User: The target is a pyridoxamine 5'-phosphate oxidase N-terminal domain-containing protein from Chloroflexota.

Target sequence: MAVFTPEQEEYVRARQVCVLGTGKRDGSPQLSMVTYLYDGMYLLISTTRASAKYANARHQPSVAVLVPDGRKQVVVYGTAEILEGKERDAAIIAIRAHQGDPLPADYDLERFGRRLDELRRIVIRVTPERAFSND

Starting minibinder: MSLFEKAKKLVERMNERGIDLEEVIRVLSEKVPENSEVFRKDFEKAKTDEEKIDIISEFVLFSKSPEEVLRVLRGFLS

This is the structural model for those sequences.
Amino acid sequence: MAVFTPEQEEYVRARQVCVLGTGKRDGSPQLSMVTYLYDGMYLLISTTRASAKYANARHQPSVAVLVPDGRKQVVVYGTAEILEGKERDAAIIAIRAHQGDPLPADYDLERFGRRLDELRRIVIRVTPERAFSND
Amino acid sequence: MSLFEKAKKLVERMNERGIDLEEVIRVLSEKVPENSEVFRKDFEKAKTDEEKIDIISEFVLFSKSPEEVLRVLRGFLS
């Protein structure tokens, strides 16, 4: 059964910014505003190993994503996984294209991956499990 | 044109005008310090102007604030 209605899917595909909610070890929430991509299967978010959202998602993979538009919102609950290596590289390339600043077509992909490693970049990949629109 | 291509054209122009690329990356690292150490290390090892230009231009790909990077670069060409 599809997690998103067609309207929810169109909404999530069309936007660039969301709020990611993660759980700290003490059970309190942590929120951050992030850029993202919904690729038709996953929500993809680029961050670093140094970030709280990375640390939280690693120890507590149940996360929430709120996609706002004024007073409208779609809230997505799901499970986070960490992408590294070539899966990360591909995800970041896709995120950049969605955000309107694509990697140049002739850019050296091996150099790109090494730079991302040096900068400690990772991708949080969220598998949507439930979605809610608030009236 | 991508932000990387815009940055690269600016830095190429700086190099053509004889602007010191060492000074460019120093100022850029000061104003956009996030991750700058990685680029400065790479710049120190670079052997050609082309490599140096690319390293400076890459700030826009990996900065939280690529518009600030472009603003700093444009300031050198004032």

Reply: All structures and binding effects here are computed predictions, not experimental measurements.

User: What does E58F do to binding?

Reply: It greatly weakens predicted binding. Glu58, on binder helix 4, forms salt bridges with the target's Arg111 and Arg115, and both hydrogen-bonds to and rests against its Tyr107. Phenylalanine cannot supply those polar interactions, which may be why the mutant has no reliable modelled placement. The starting design remains the reference.

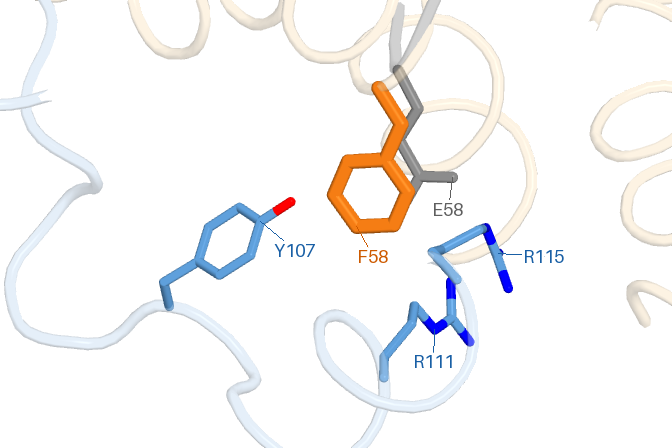
E58F beside target Tyr107, Arg111 and Arg115, with the old side chain gray, the new one orange and target residues blue. In every panel, a dashed line is a polar contact in that particular model; a bond that most other predictions lack is treated as absent in the text.

User: How would D54F/F62L change the binder's engagement with the target?

Reply: It strengthens predicted engagement, and this mutant becomes the reference. Both swaps sit on helix 4. Asp54 has no steady partner, whereas Phe54 lies against target Arg111. Phe62 touches target Phe112, Arg115, Leu116 and Leu119; the smaller Leu62 keeps only Arg115 and Leu119. Binder Leu61 trades target Leu103 for Arg96 and Pro104, and binder Phe4 leaves target Tyr107. Leucine may let the helix settle better, but the credit belongs to the pair.

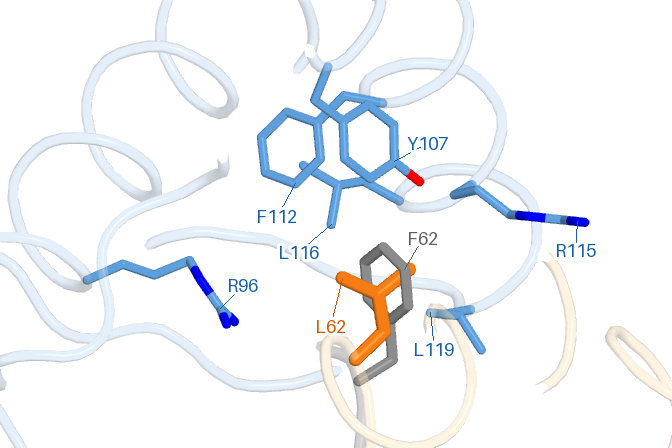
F62L with target Arg96, Tyr107, Phe112, Arg115, Leu116 and Leu119.

User: Does L61M give the target a stronger partner than the reference?

Reply: Yes, a stronger one is predicted, and the swap carries forward. On helix 4, Met61 keeps leucine's backbone hydrogen bond to target Arg96 and its contact with Tyr107, but nestles against the target's Leu103 instead of Arg96 and Pro104. A flexible, unbranched hydrophobic chain plausibly fits this loop better.

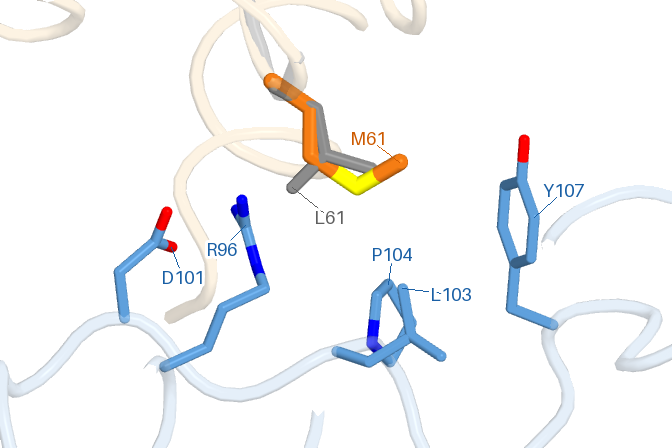
L61M with target Arg96, Asp101, Leu103, Pro104 and Tyr107.

User: Suppose I introduce L3S. What happens to binding?

Reply: Predicted binding increases, so Ser3 joins the reference. Leu3, on helix 1, leans on target Asp101 and makes a backbone hydrogen bond to it. Serine keeps that bond and adds one through its hydroxyl, probably a better neighbor for a carboxylate than a greasy side chain.

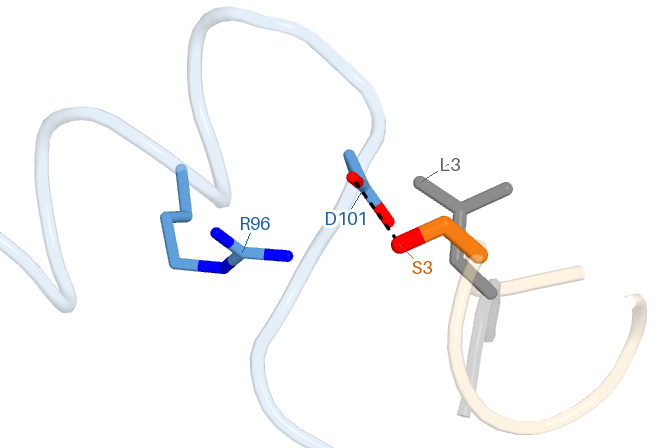
L3S with target Arg96 and Asp101.

User: Report the expected binding outcome of P66V.

Reply: Likely comparable to the reference, which keeps Pro66. At this helix 5 position, proline and valine alike only graze target Asp101, so there seems little to gain or lose.

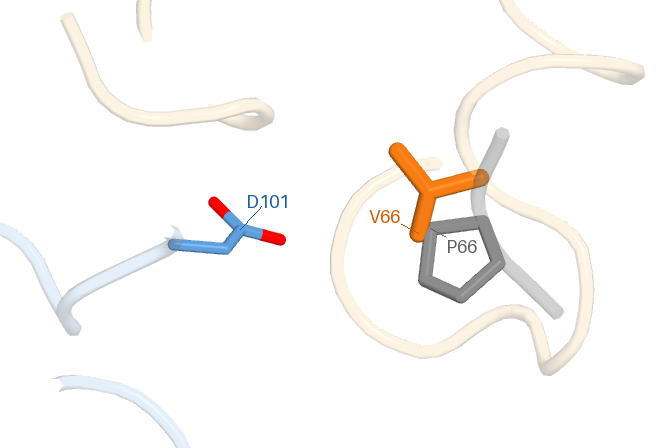
P66V with target Asp101.

User: Can I order S2D/V38E without worrying about losing binding?

Reply: No, binding is expected to drop. Val38, on helix 3, touches target Glu118 and Leu119; Glu38 loses Leu119 and puts negative charge beside Glu118. In a binder loop, Ser2 skims target Asp101, Pro102 and Pro104, while Asp2 settles on Pro102. Binder Glu58 and Leu62 gain packing against target Arg111 and Phe112, respectively. Repulsion is a plausible cause, though this mutant cannot separate the swaps.

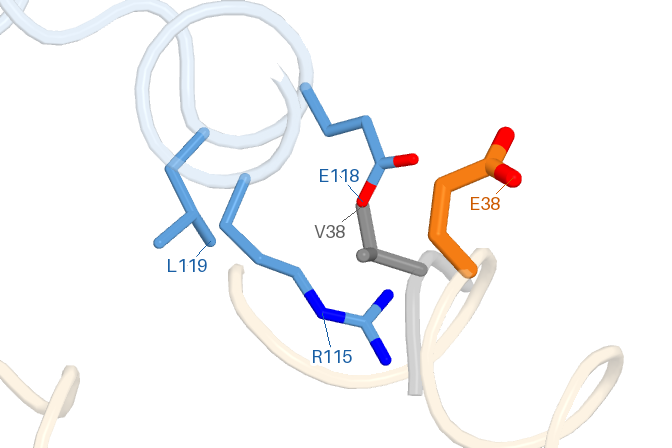
V38E with target Arg115, Glu118 and Leu119.

User: What does S3H/L62W do to binding?

Reply: It sharply weakens modelled binding. His3 preserves serine's hydrogen bonds to target Asp101 and also presses against it. Trp62 adds target Phe112 and Leu116 to leucine's contacts. However, binder Met61 loses its backbone bond to target Arg96, and binder Asp42 comes close to the like-charged target Glu118. The added bulk may strain the fit despite the wider contact.

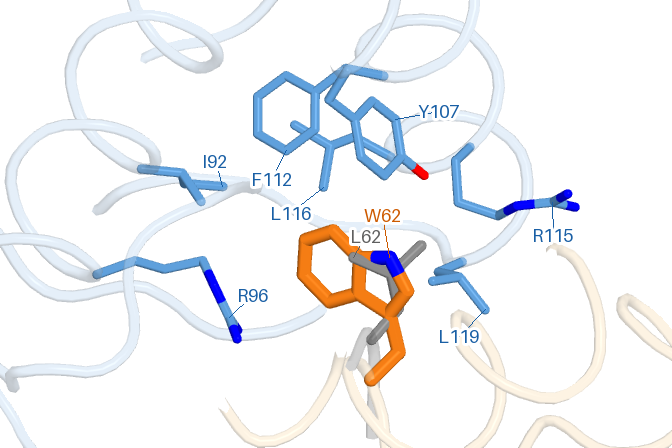
L62W with target Ile92, Arg96, Tyr107, Phe112, Arg115, Leu116 and Leu119.

User: How would F4R change engagement?

Reply: It is predicted to weaken engagement severely. Phe4, on helix 1, rests on target Pro104, a favorable pairing of rings. Arg4 instead forms a salt bridge with target Asp101 while approaching the target's positive Arg96. The binder shifts: its Lys41 gains a salt bridge to target Glu118, but its Ser3 and Phe54 lose their holds on target Asp101 and Arg111. The new charge pairs apparently cannot compensate.

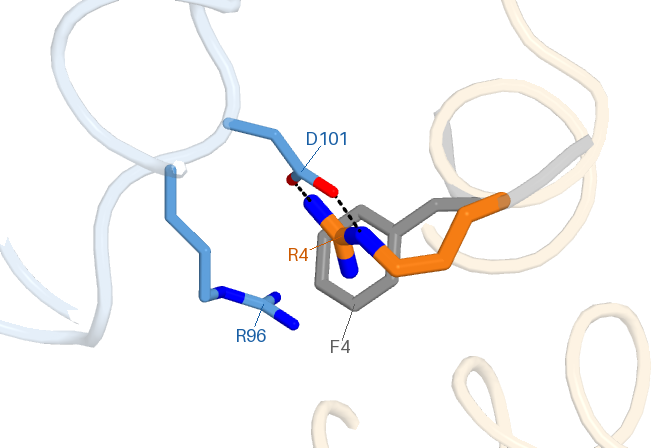
F4R with target Arg96 and Asp101, the old binder laid onto the new pose.

User: Could you check whether F54V makes a stronger partner?

Reply: The prediction is an equivalent one, so Phe54 stays. Its ring contacts target Tyr107 and Arg111, whereas valine only brushes Arg111. Binder Glu5 and Glu58 gain packing against target Pro104 and Arg111, which may offset the loss. The ring appears dispensable.

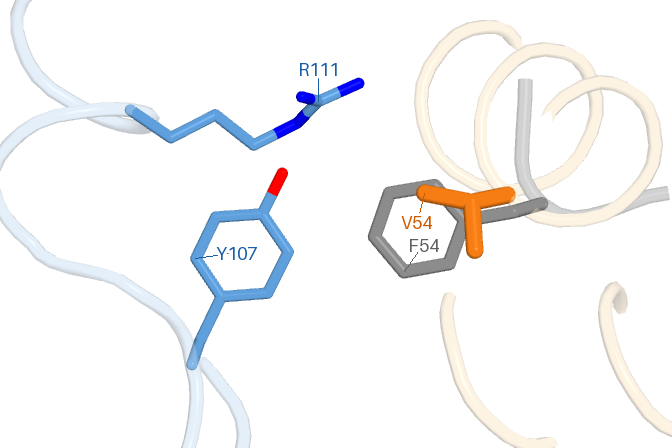
F54V with target Tyr107 and Arg111.

User: If I introduce F39I, what happens to binding?

Reply: Predicted binding decreases steeply. Phe39, on helix 3, lies against target Arg115 and Leu119, while isoleucine makes no lasting contact. Binder Asn35 picks up target Leu119 and binder Asp42 pairs with target Arg111, without rescuing the mutant. Hydrophobicity alone seems insufficient; the ring's reach and flat face probably matter.

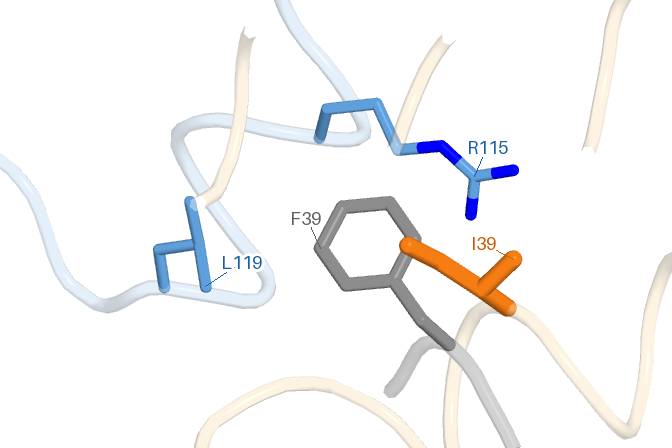
F39I with target Arg115 and Leu119.

User: Report the expected outcome of M61Q.

Reply: Likely much impaired relative to the reference. Gln61 scarcely reaches target Arg96, losing methionine's backbone bond there and its packing against target Leu103 and Tyr107. Binder Glu58 also stops resting on that tyrosine. Glutamine is similar in length, so its polar amide is probably what suits this hydrophobic patch poorly.

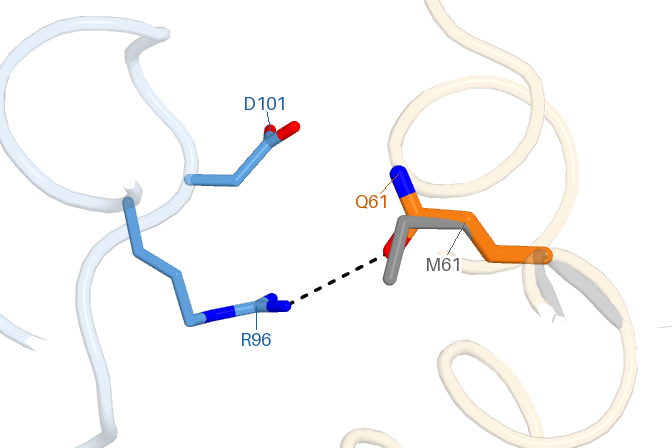
M61Q with target Arg96 and Asp101, the old binder laid onto the new pose.

User: Can I order E58W without risking binding?

Reply: No, computed binding falls drastically, and no dependable bound arrangement emerges. Tryptophan is bulky and uncharged, so it presumably cannot replace glutamate's links to target Tyr107, Arg111 and Arg115, echoing phenylalanine at this position.

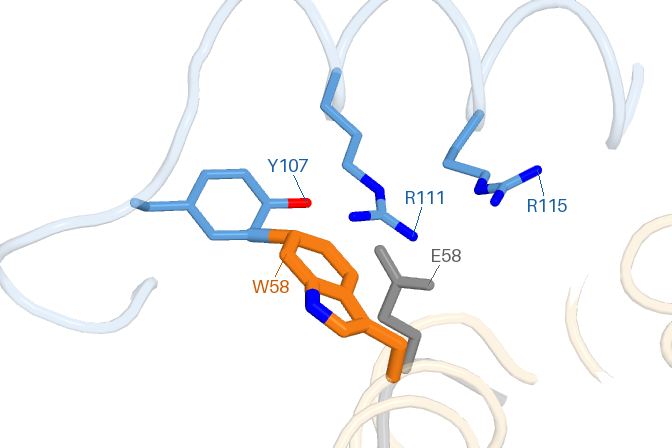
E58W with target Tyr107, Arg111 and Arg115.

User: What does N35M/F39S do to binding?

Reply: It weakens predicted binding. On helix 3, Met35 sits against target Leu119, which Asn35 hardly reaches, but Ser39 gives up phenylalanine's contacts with target Arg115 and Leu119. Binder Val38 and Glu58 move against that arginine. The loss is milder than with F39I, perhaps because these neighbors partly cover the vacated surface, though neither swap is isolated.

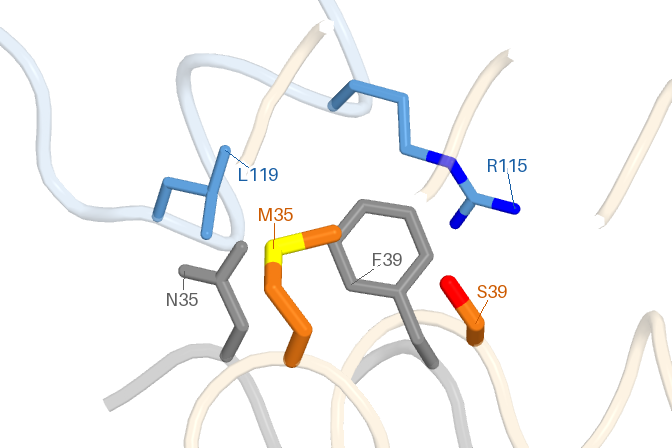
N35M/F39S with target Arg115 and Leu119.

User: How would F39D/L62M change engagement?

Reply: Modelled engagement becomes far weaker. Asp39 replaces the ring's packing with a salt bridge to target Arg115, and Met62 adds target Phe112 and Leu116 to leucine's contacts. These look attractive individually and do not explain the drop. Losing Phe39 fits the other swaps there, but Met62 may contribute.

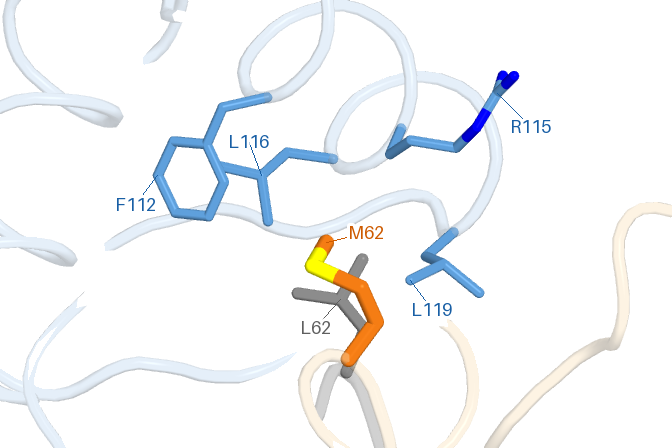
L62M with target Phe112, Arg115, Leu116 and Leu119.

User: Does M61H give the target a stronger partner?

Reply: No, a far weaker one is predicted, with no trustworthy placement to read contacts from. Histidine is rigid and fairly polar, so it probably cannot reproduce methionine's fit against target Leu103 and Tyr107.

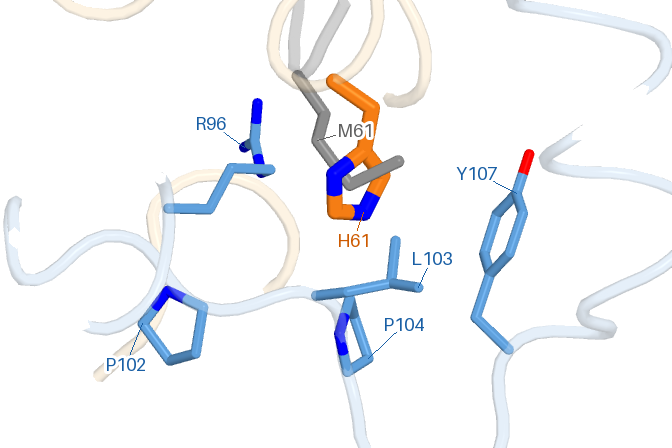
M61H with target Arg96, Pro102, Leu103, Pro104 and Tyr107, the mutant laid onto the reference's pose.

User: Suppose I introduce F4I/L62Y. What happens?

Reply: Binding is expected to decrease greatly. Ile4 touches target Asp101 in place of Pro104, and Tyr62 keeps target Leu119 but exchanges Arg115 for Arg121. The binder repositions, its Ser3 losing the hydrogen bonds to target Asp101 and its Phe54 leaving target Arg111. This resembles F4R, but either swap could be responsible.

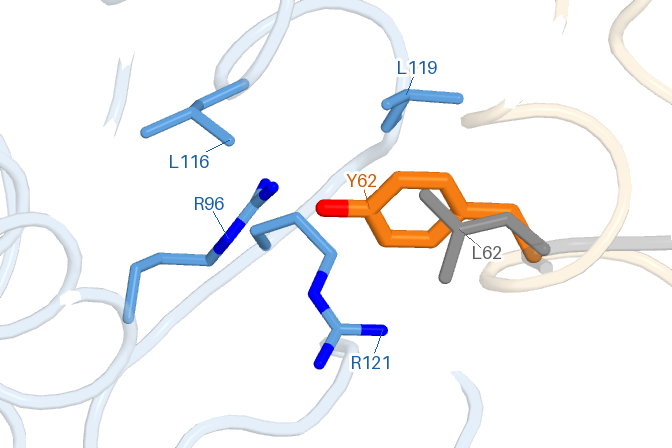
L62Y with target Arg96, Leu116, Leu119 and Arg121, the old binder laid onto the new pose.

User: Report the expected outcome of V38E alone.

Reply: Likely impaired relative to the reference. Glu38 again loses valine's contact with target Leu119 and sits beside target Glu118. This swap therefore lowers predicted binding without S2D, plausibly through charge repulsion and lost hydrophobic contact.

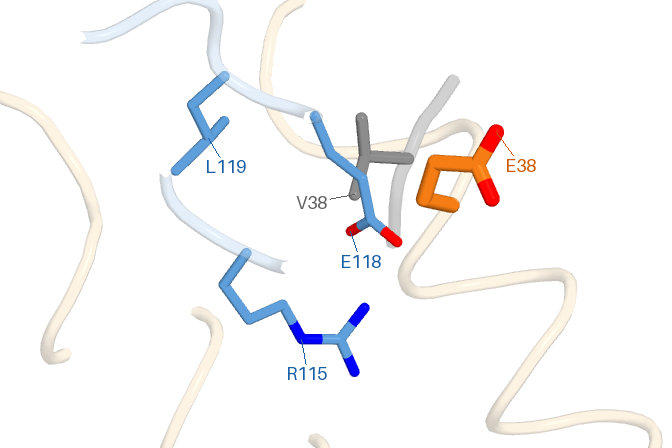
V38E with target Arg115, Glu118 and Leu119.

User: Which design ranks best overall?

Reply: The one carrying L3S/D54F/L61M/F62L. Its predicted binding is far better than the start's, and its interface is modelled with confidence.

Final sequence: MSSFEKAKKLVERMNERGIDLEEVIRVLSEKVPENSEVFRKDFEKAKTDEEKIFIISEFVMLSKSPEEVLRVLRGFLS

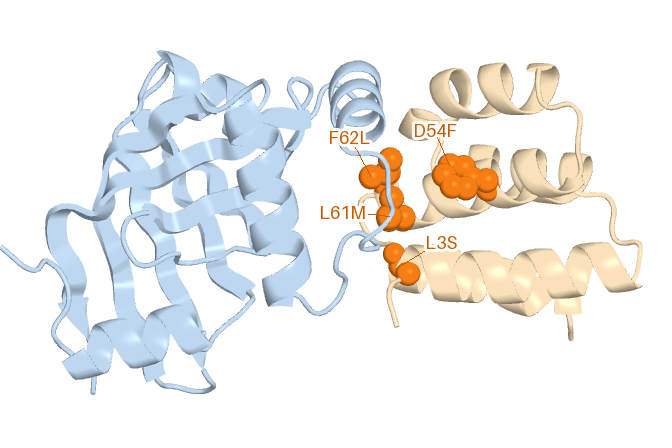
The final complex, with the target pale blue, the binder pale orange and side chains that differ from the start as orange spheres.

User: What does this target want from a binder?

Reply: The predictions favor an acidic anchor flanked by well-fitted hydrophobic side chains. Binder Glu58 engages target Tyr107, Arg111 and Arg115, with binder Asp42 also pairing with Arg115. Along the target helix bearing Arg115, Glu118 and Leu119, the binder does best with aromatic Phe39, small nonpolar Val38 and compact Leu62, although position 62 only ever changes alongside another swap.

Against the target loop from Asp101 to Tyr107, they favor a small hydrogen-bond donor at binder position 3, phenylalanine at 4 and flexible, nonpolar methionine at 61. Binder positions 54 and 66 both tolerate valine.

They argue against aromatics at 58, polar residues at 61, negative charge at 38 and removing the rings at 4 or 39, and they suggest caution with larger or longer side chains at 62.